Designing a nanobody against a putative pre-16S rRNA nuclease

The target is a bacterial protein, a putative pre-16S rRNA nuclease: MDRLMGLDVGDRTIGVAVSDLLMITAQGVTTIKRTNIKNDINELKKIIDEYKVTKIVAGLPKMLNGSVGIQGEKVLSFLEKLKKHVDLPIELEDERFTTSISERMLIDADVKRKKRKEVIDKLAAVHILSGYMQRIK

The starting nanobody, numbered sequentially along its chain: EVQLQESGGGLVQAGGSLRLSCAASGSTFSIIISGWYRQAPGKQREVVAVIIGTNGIFYVDSVKGRFTISRDNAKNTVYLQMNSLKPEDTAVYYCNVVLDDPDYTIEWGKGTLVTVSS

Co-folded model of the target and the binder:
């Protein structure tokens, strides 16, 4: 049985989602507030152990022209270090529009700025994981 | 032009259940994201639940395990099943959708009142 973990790796936070054991739904779990690489990875390892995660799906932010920009390179650098500390496959999912659409929706809803950040990170992770699961069907 | 109609609100005792519906009509574009939000008197609107496509789900922590968002594509309707209701859940509940048109248009319903008495 496979349980997937979706990651939205940002500068200050990491959004985390997990799938159910049947890979039918993706649900947001938490947002990790980043401090340093060692602590960030330790927090992810706790979630991996708690949910018995077998595969990681990380969003790769690309520019509108499809190239990997500065933010995407930061994500790849983080994942390279994460791979050294976990023995799990890491798959990439294109997320060019997911965070911006979710953020626009929450701004349009007049949700408090602080609450928006908490929600956006989890929604992005959910969107990444849901998109991956639909793509591999 | 898309119109959203919420229904299912009302007065319920604490511990009770309600099912909210949000029916979309008039759209030629697919709905890619649907959400439920609530606004209590004197408070800013907050997100309650979001469904991305049919299988990406988010809940605010205060409703996790009690509320379930779901979607019926055939009826173009999104639902919010609210169980174990608490007085703190009292609010006007709004639905919205994001359409898959070139501008990713956002449409809102008019709201439905949920009152939970102690």
């Amino acid at each position: 049985m496979d349980r997937l973990m979706g990651l939205d790796v940002g500068d200050r936070t990491i959004g985390v989602a997990v799938s159910d054991l049947l890979m039918i739904t993706a649900q947001g779990v938490t947002t990790i507030k980043r401090t340093n690489i060692k602590n960030d990875i330790n927090e992810l390892k706790k979630i991996i152990d708690e949910y018995k995660v077998t595969k990681i799906v990380a969003g790769l932010p690309k520019m509108l022209n499809g190239s990997v920009g500065i933010q995407g390179e930061k994500v790849l650098s983080f994942l390279e270090k994460l791979k050294k500390h976990v023995d799990l496959p890491i798959e990439l999912e294109d997320e060019r529009f997911t965070t911006s659409i979710s953020e626009r929706m929450l701004i349009d809803a007049d949700v408090k700025r602080k609450k928006r950040k908490e929600v956006i990170d989890k929604l992005a992770a959910v969107h990444i994981l849901s998109g991956y699961m639909q793509r591999i069907k | 032009e898309v119109q959203l109609q919420e229904s299912g609100g009302g007065l319920v005792q604490a511990g009770g259940s309600l099912r909210l519906s949000c029916a979309a009509s008039g759209s030629t574009f697919s709905i890619i994201i649907s959400g439920w939000y609530r606004q209590a008197p004197g408070k800013q609107r907050e997100v309650v639940a979001v469904i991305i496509g049919t299988n990406g789900i988010f809940y605010v922590d205060s409703v996790k395990g009690r509320f379930t968002i779901s979607r019926d594509n055939a009826k173009n309707t999104v639902y919010l099943q609210m169980n174990s209701l608490k007085p703190e859940d009292t609010a006007v509940y709004y639905c919205n959708v994001v359409l898959d048109d070139p501008d990713y248009t956002i449409e809102w319903g008019k709201g439905t009142l949920v009152t939970v008495s102690s």

All structures and outcomes here come from computational predictions scored at the interface, not from measurements.

The first candidate, I52F/F58Y, scores below the starting sequence, which remains the parent. Both changes sit in CDR2. Phe52 keeps isoleucine's contacts with the target's Val126 and His127 and adds Leu123, while Tyr58 covers Val119, Lys122 and Leu123 just as phenylalanine did. However, the salt bridge from the binder's Asp61 to the target's Lys122 disappears, which may outweigh the extra packing.

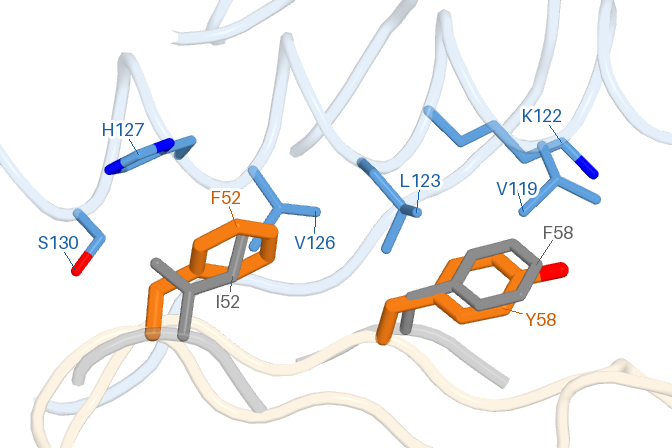
I52F/F58Y beside target Val119, Lys122, Leu123, Val126 and His127, with old side chains gray, new ones orange and target residues blue. These views use one predicted model apiece and draw its polar contacts as dashes; the description keeps to bonds found in a majority of the models.

I33E/I106L is predicted to boost binding and becomes the parent sequence. In CDR1, Ile33 touched only the target's Met105. Glutamate lies against Ile101, Ser102 and Met105 and hydrogen bonds to Ser102 and His127, suggesting that this spot suits a side chain with a greasy stem and a polar tip. In CDR3, Leu106 extends isoleucine's contact with the target's Asp108 to Arg104 and Met105. Either change could contribute.

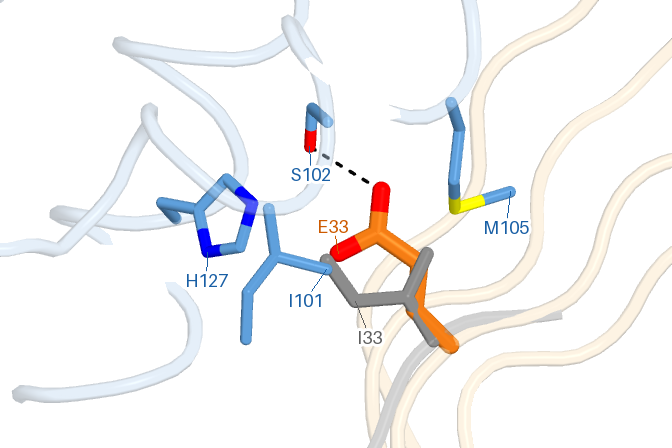
I33E among target Ile101, Ser102, Met105 and His127.

With G56R/Y59R, computed binding goes down sharply. The prediction no longer settles on a reliable pose. In the parent's CDR2, Gly56 just grazes the target's Ala26, Val126 and Ser130, and Tyr59 rests on Gln27. Arginine may be too big for the space glycine occupies, though the loss of the tyrosine could also matter.

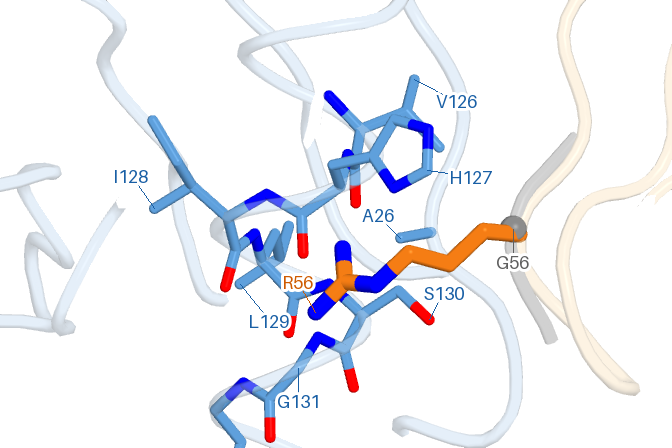
G56R laid onto the parent's pose, near target Ala26, Val126 and Ser130.

S34N/V50T/G56F/Y104D scores far below the parent. No convincing complex emerges. Binder Ser34 had only brushed the target's Met105, but threonine at 50 puts a hydroxyl where valine met the target's Leu123, and phenylalanine puts a ring in place of Gly56. In CDR3, aspartate replaces a tyrosine whose backbone bonded to the target's Arg104. Crowding at 56 is plausible, but these effects cannot be separated.

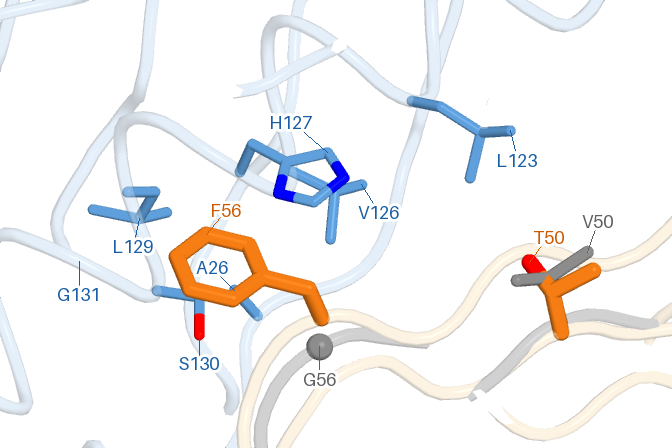
G56F and V50T laid onto the parent's pose, near target Ala26, Leu123, Val126 and Ser130.

E33V/N55T is far inferior by the score. Its placement on the target is uncertain. Valine cannot make Glu33's hydrogen bonds to the target's Ser102 and His127. In CDR2, Asn55 bonded to the target's Ser130 and paired backbone to backbone with Ala26, and a branched threonine may fit that arrangement poorly.

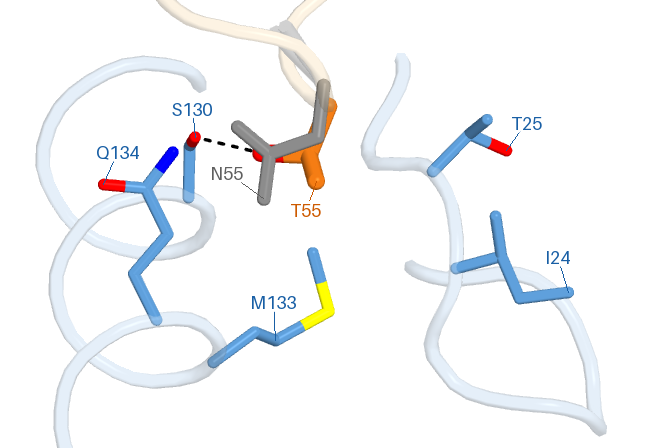
N55T near target Ile24, Thr25 and Ser130.

I57P/Y104H is predicted to diminish binding greatly. There is no dependable pose to inspect, but the parent offers a clue. The backbone of its Ile57, in CDR2, hydrogen bonds to the backbone of Ala26 and Gly28 in a target strand. Proline has no amide hydrogen and probably breaks that pairing. What histidine does at 104, where the binder's backbone met the target's Arg104, is unclear.

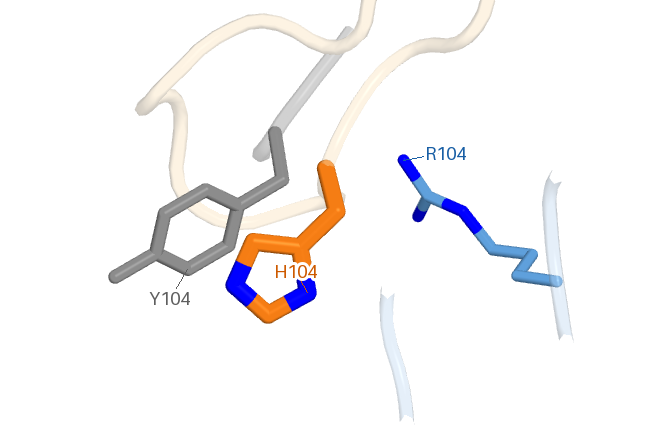
Y104H laid onto the parent's pose, beside target Arg104.

For N96K/Y104G, computed binding drops steeply. The nanobody again lacks a well-defined position. Its Asn96, at the base of CDR3, lies at the fringe of the target's Met105, where a long, charged lysine may be hard to accommodate. Glycine at 104 could still make the backbone bond to the target's Arg104, but might loosen the loop.

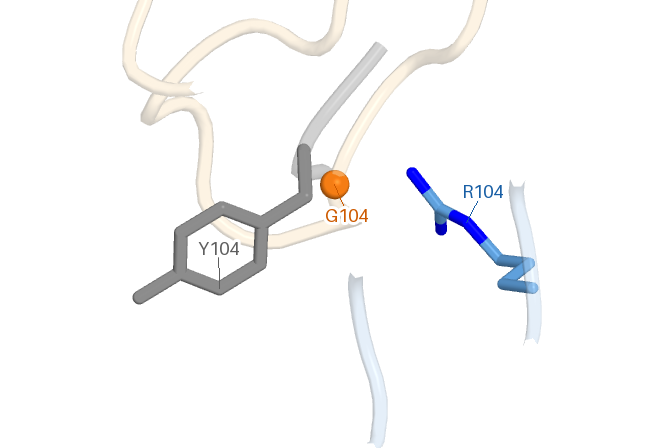
Y104G laid onto the parent's pose, beside target Arg104.

I57L/F58L scores above the parent and takes its place. Leu57 preserves the backbone pairing with the target's Ala26 and Gly28 and the contact with Thr25, and it also reaches Gln27. Leu58 meets the target's Val119, Lys122 and Leu123 as phenylalanine did, so that patch apparently needs no ring. The binder's Asn55 also gains a hydrogen bond to the backbone of target Ile24. The benefit may come from a better fit of CDR2 as a whole.

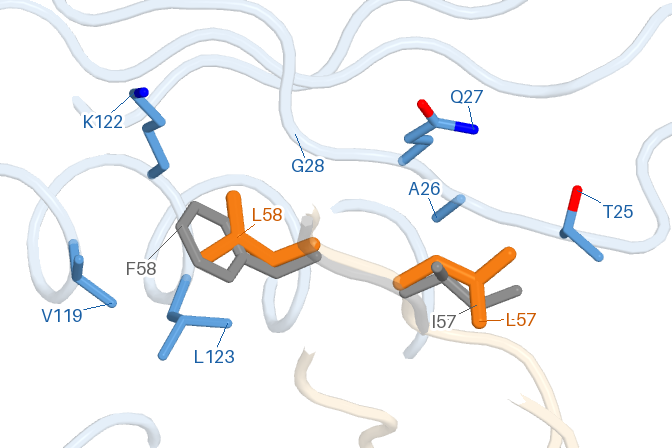
I57L/F58L with target Thr25 to Gly28, Val119, Lys122 and Leu123.

I52R/Y104L comes out far inferior by the score. The nanobody is modelled in a different pose. Ile52 had nestled against the target's Leu123, Val126 and His127, whereas Arg52 bonds to the backbone of Asp11 and lies near the like-charged Arg34. Leu104 meets the target's Lys38 and His85 instead of Ile101 and Arg104. A charge on the largely hydrophobic patch at 52 may be what disfavors the original pose.

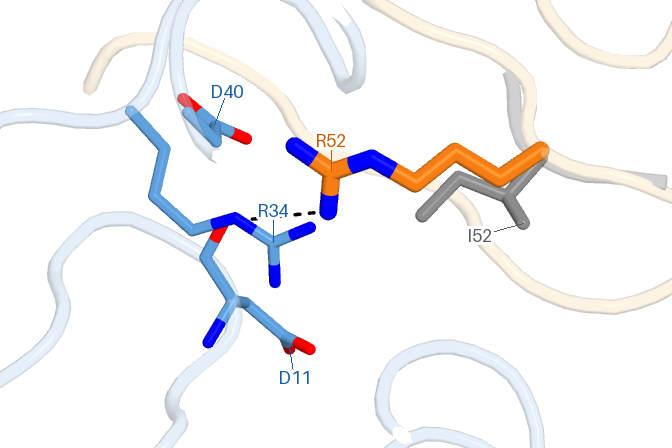
I52R near target Asp11, Arg34 and Asp40, with the parent laid onto the new pose.

E33F/L58I scores well below the parent, by a large margin. Phe33 touches only the target's Ser102, giving up glutamate's hydrogen bond there and its packing on Ile101 and Met105. Ile58 retains leucine's partners and adds the target's Val126, but the binder's Val50 shifts from Leu123 to Val119. Losing the glutamate is a likely cost, and branching at 58 may also disturb the fit.

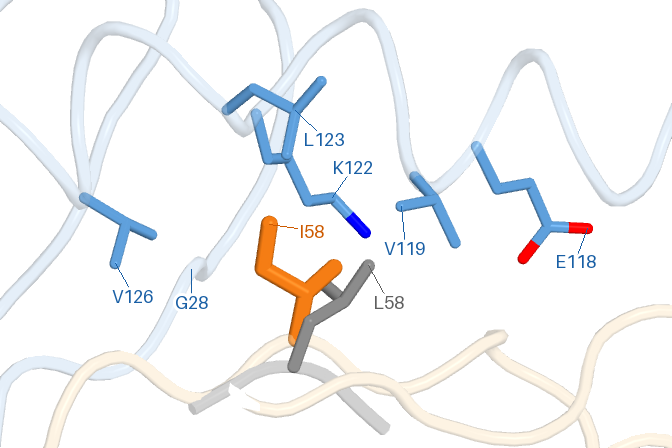
L58I beside target Val119, Lys122, Leu123 and Val126.

L57W/L106K sends computed binding far down. No pose is predicted with confidence. Tryptophan may be too bulky where Leu57 lay along the target's Thr25 and Gln27. Lysine at 106 could in principle pair with the target's Asp108, but it also brings a positive charge toward Arg104 and removes the leucine that covered Met105.

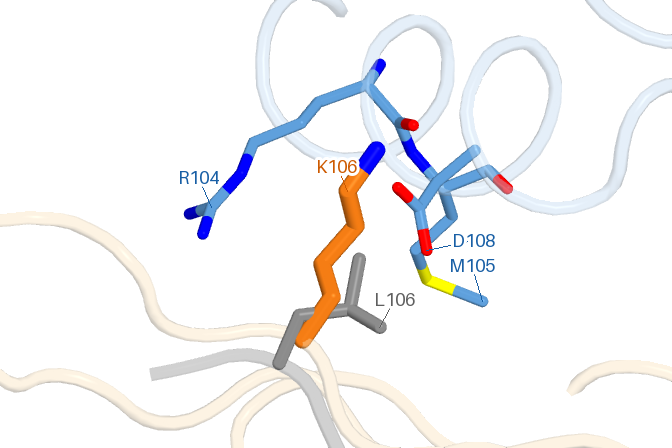
L106K laid onto the parent's pose, beside target Arg104, Met105 and Asp108.

S30P/L57F/L58M/Y104K is superior by the score, and all four changes carry forward. Position 30, in CDR1, has no consistent target contact before or after. Phe57 keeps the strand pairing and the target's Thr25 while losing Gln27, and flexible Met58 covers the same Val119, Lys122 and Leu123. Lys104 retains the backbone bond to the target's Arg104 but loses tyrosine's contact with Ile101, which the binder's Ile32 now touches. These modest shifts do not clearly explain the gain.

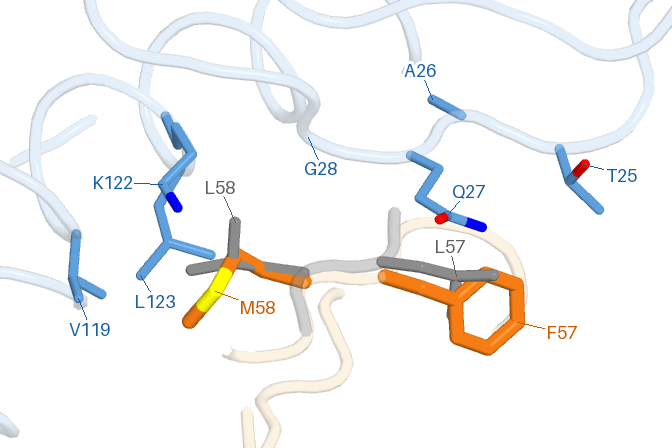
L57F/L58M with target Thr25 to Gly28, Val119, Lys122 and Leu123.

G35S/Y59W/N96I/L106H is predicted to diminish binding severely. The complex has no trustworthy pose. In the parent, Gly35 of CDR1 and Asn96 only skim the target's Met105, and Tyr59 skims Gln27 and Lys122. Such light contact need not mean spare room for other side chains. Histidine at 106 is also more polar than the leucine that lay on the target's Arg104, Met105 and Asp108.

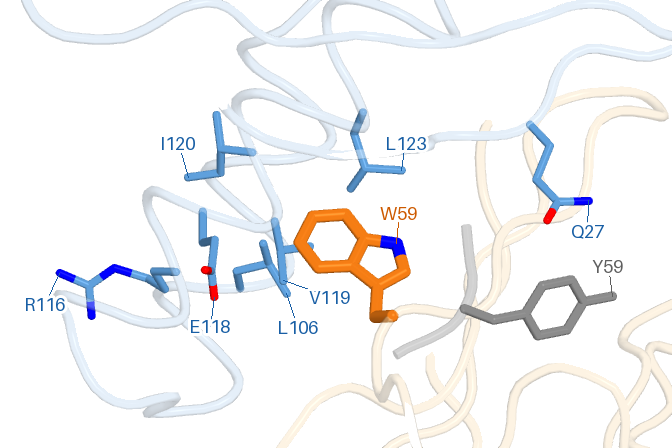
Y59W laid onto the parent's pose, near target Gln27, Glu118, Val119 and Leu123.

E33S/V50Y/G56M/F57H falls far below the parent in score. Its binding mode is unresolved. Serine is probably too short to reach the target's Ser102 and His127 as Glu33 did, tyrosine adds bulk where Val50 met Leu123, and histidine replaces the phenylalanine on Thr25. Methionine at 56 again removes the glycine. Any of these could be responsible.

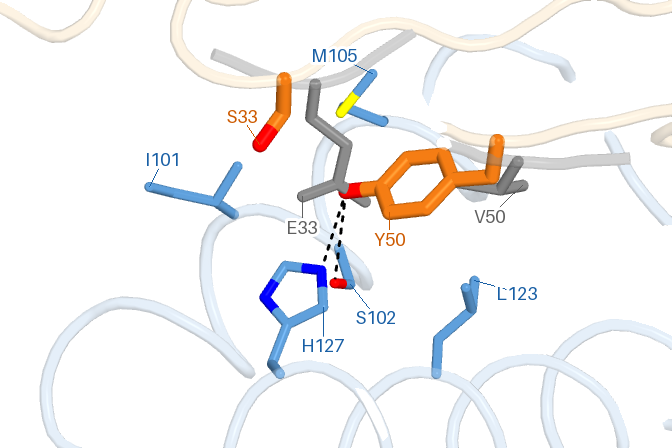
E33S/V50Y near target Ile101, Ser102, Met105, Leu123 and His127.

With G56E/N96G, predicted binding goes down heavily. Once more there is no reliable pose. Glycine at 96 removes a side chain at the edge of the target's Met105, and glutamate at 56 adds one beside Ala26, Val126 and Ser130. Positive, aromatic, hydrophobic and negative replacements for Gly56 have now all accompanied a lost pose. Each came with other changes, but the pattern suggests a need for glycine's small size or backbone freedom.

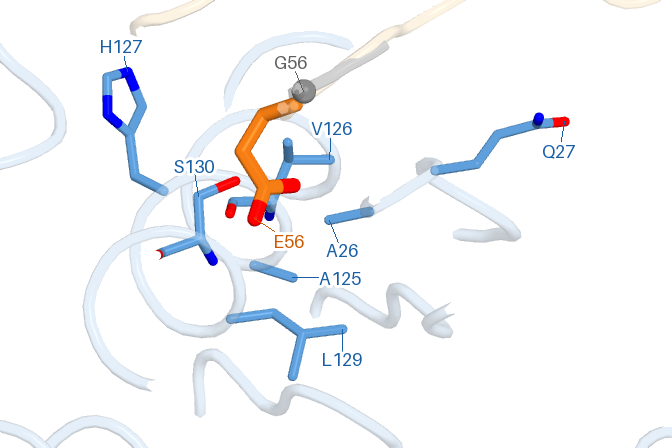
G56E laid onto the parent's pose, near target Ala26, Val126 and Ser130.

E33I/K104G is far inferior to the parent by the score. Back at isoleucine, position 33 touches only the target's Met105, losing the packing on Ile101 and Ser102 and the hydrogen bonds to Ser102 and His127. The binder's Ile32 also leaves Ile101. Gly104 still bonds through its backbone to the target's Arg104, so the visible losses point toward position 33, although a floppier CDR3 may contribute.

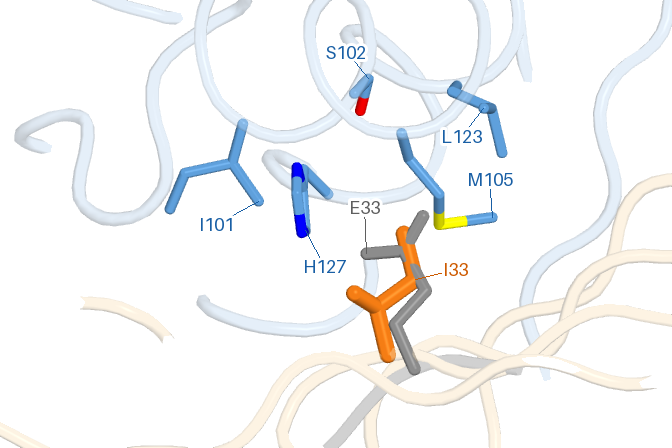
E33I among target Ile101, Ser102, Met105 and His127.

The best design carries S30P/I33E/I57F/F58M/Y104K/I106L. It scores far above the starting nanobody, and its predicted interface is moderately confident.

Its sequence is: EVQLQESGGGLVQAGGSLRLSCAASGSTFPIIESGWYRQAPGKQREVVAVIIGTNGFMYVDSVKGRFTISRDNAKNTVYLQMNSLKPEDTAVYYCNVVLDDPDKTLEWGKGTLVTVSS

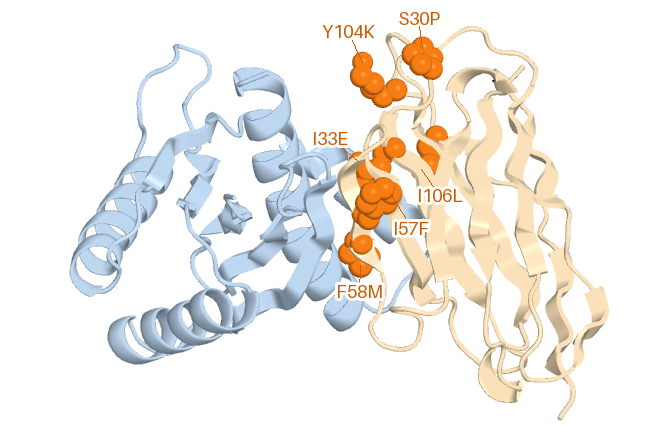
The final complex, with the target pale blue, the binder pale orange and side chains that differ from the start as orange spheres.

The predictions favor a binder that pairs with the target's strand while covering the neighboring helices. In CDR2, the backbones of Asn55 and residue 57 meet the target at Ala26 and Gly28, with Gly56 between them. Isoleucine, leucine and phenylalanine all support that pairing at 57. Val50, Ile52 and a leucine or methionine at 58 supply hydrophobic cover for the target's Val119, Lys122, Leu123, Val126 and His127.

Around the target's Met105, the predictions favor glutamate at binder position 33, reaching Ser102 and His127, and leucine at 106, lying across Arg104, Met105 and Asp108. Position 104 bonds through its backbone and can carry tyrosine or lysine, though candidates with other residues there score poorly. The binder's Val98 and framework residues Tyr37, Val47 and Trp108 add further contacts, untested by any change.

The changes to avoid are any side chain at 56, proline at 57, a charge at 52, a polar or charged residue at 106, and the loss of Glu33. Replacing Val50, Asn55, Tyr59 or Asn96 also looks risky. Because every candidate combines changes, these are patterns in the predictions rather than isolated effects.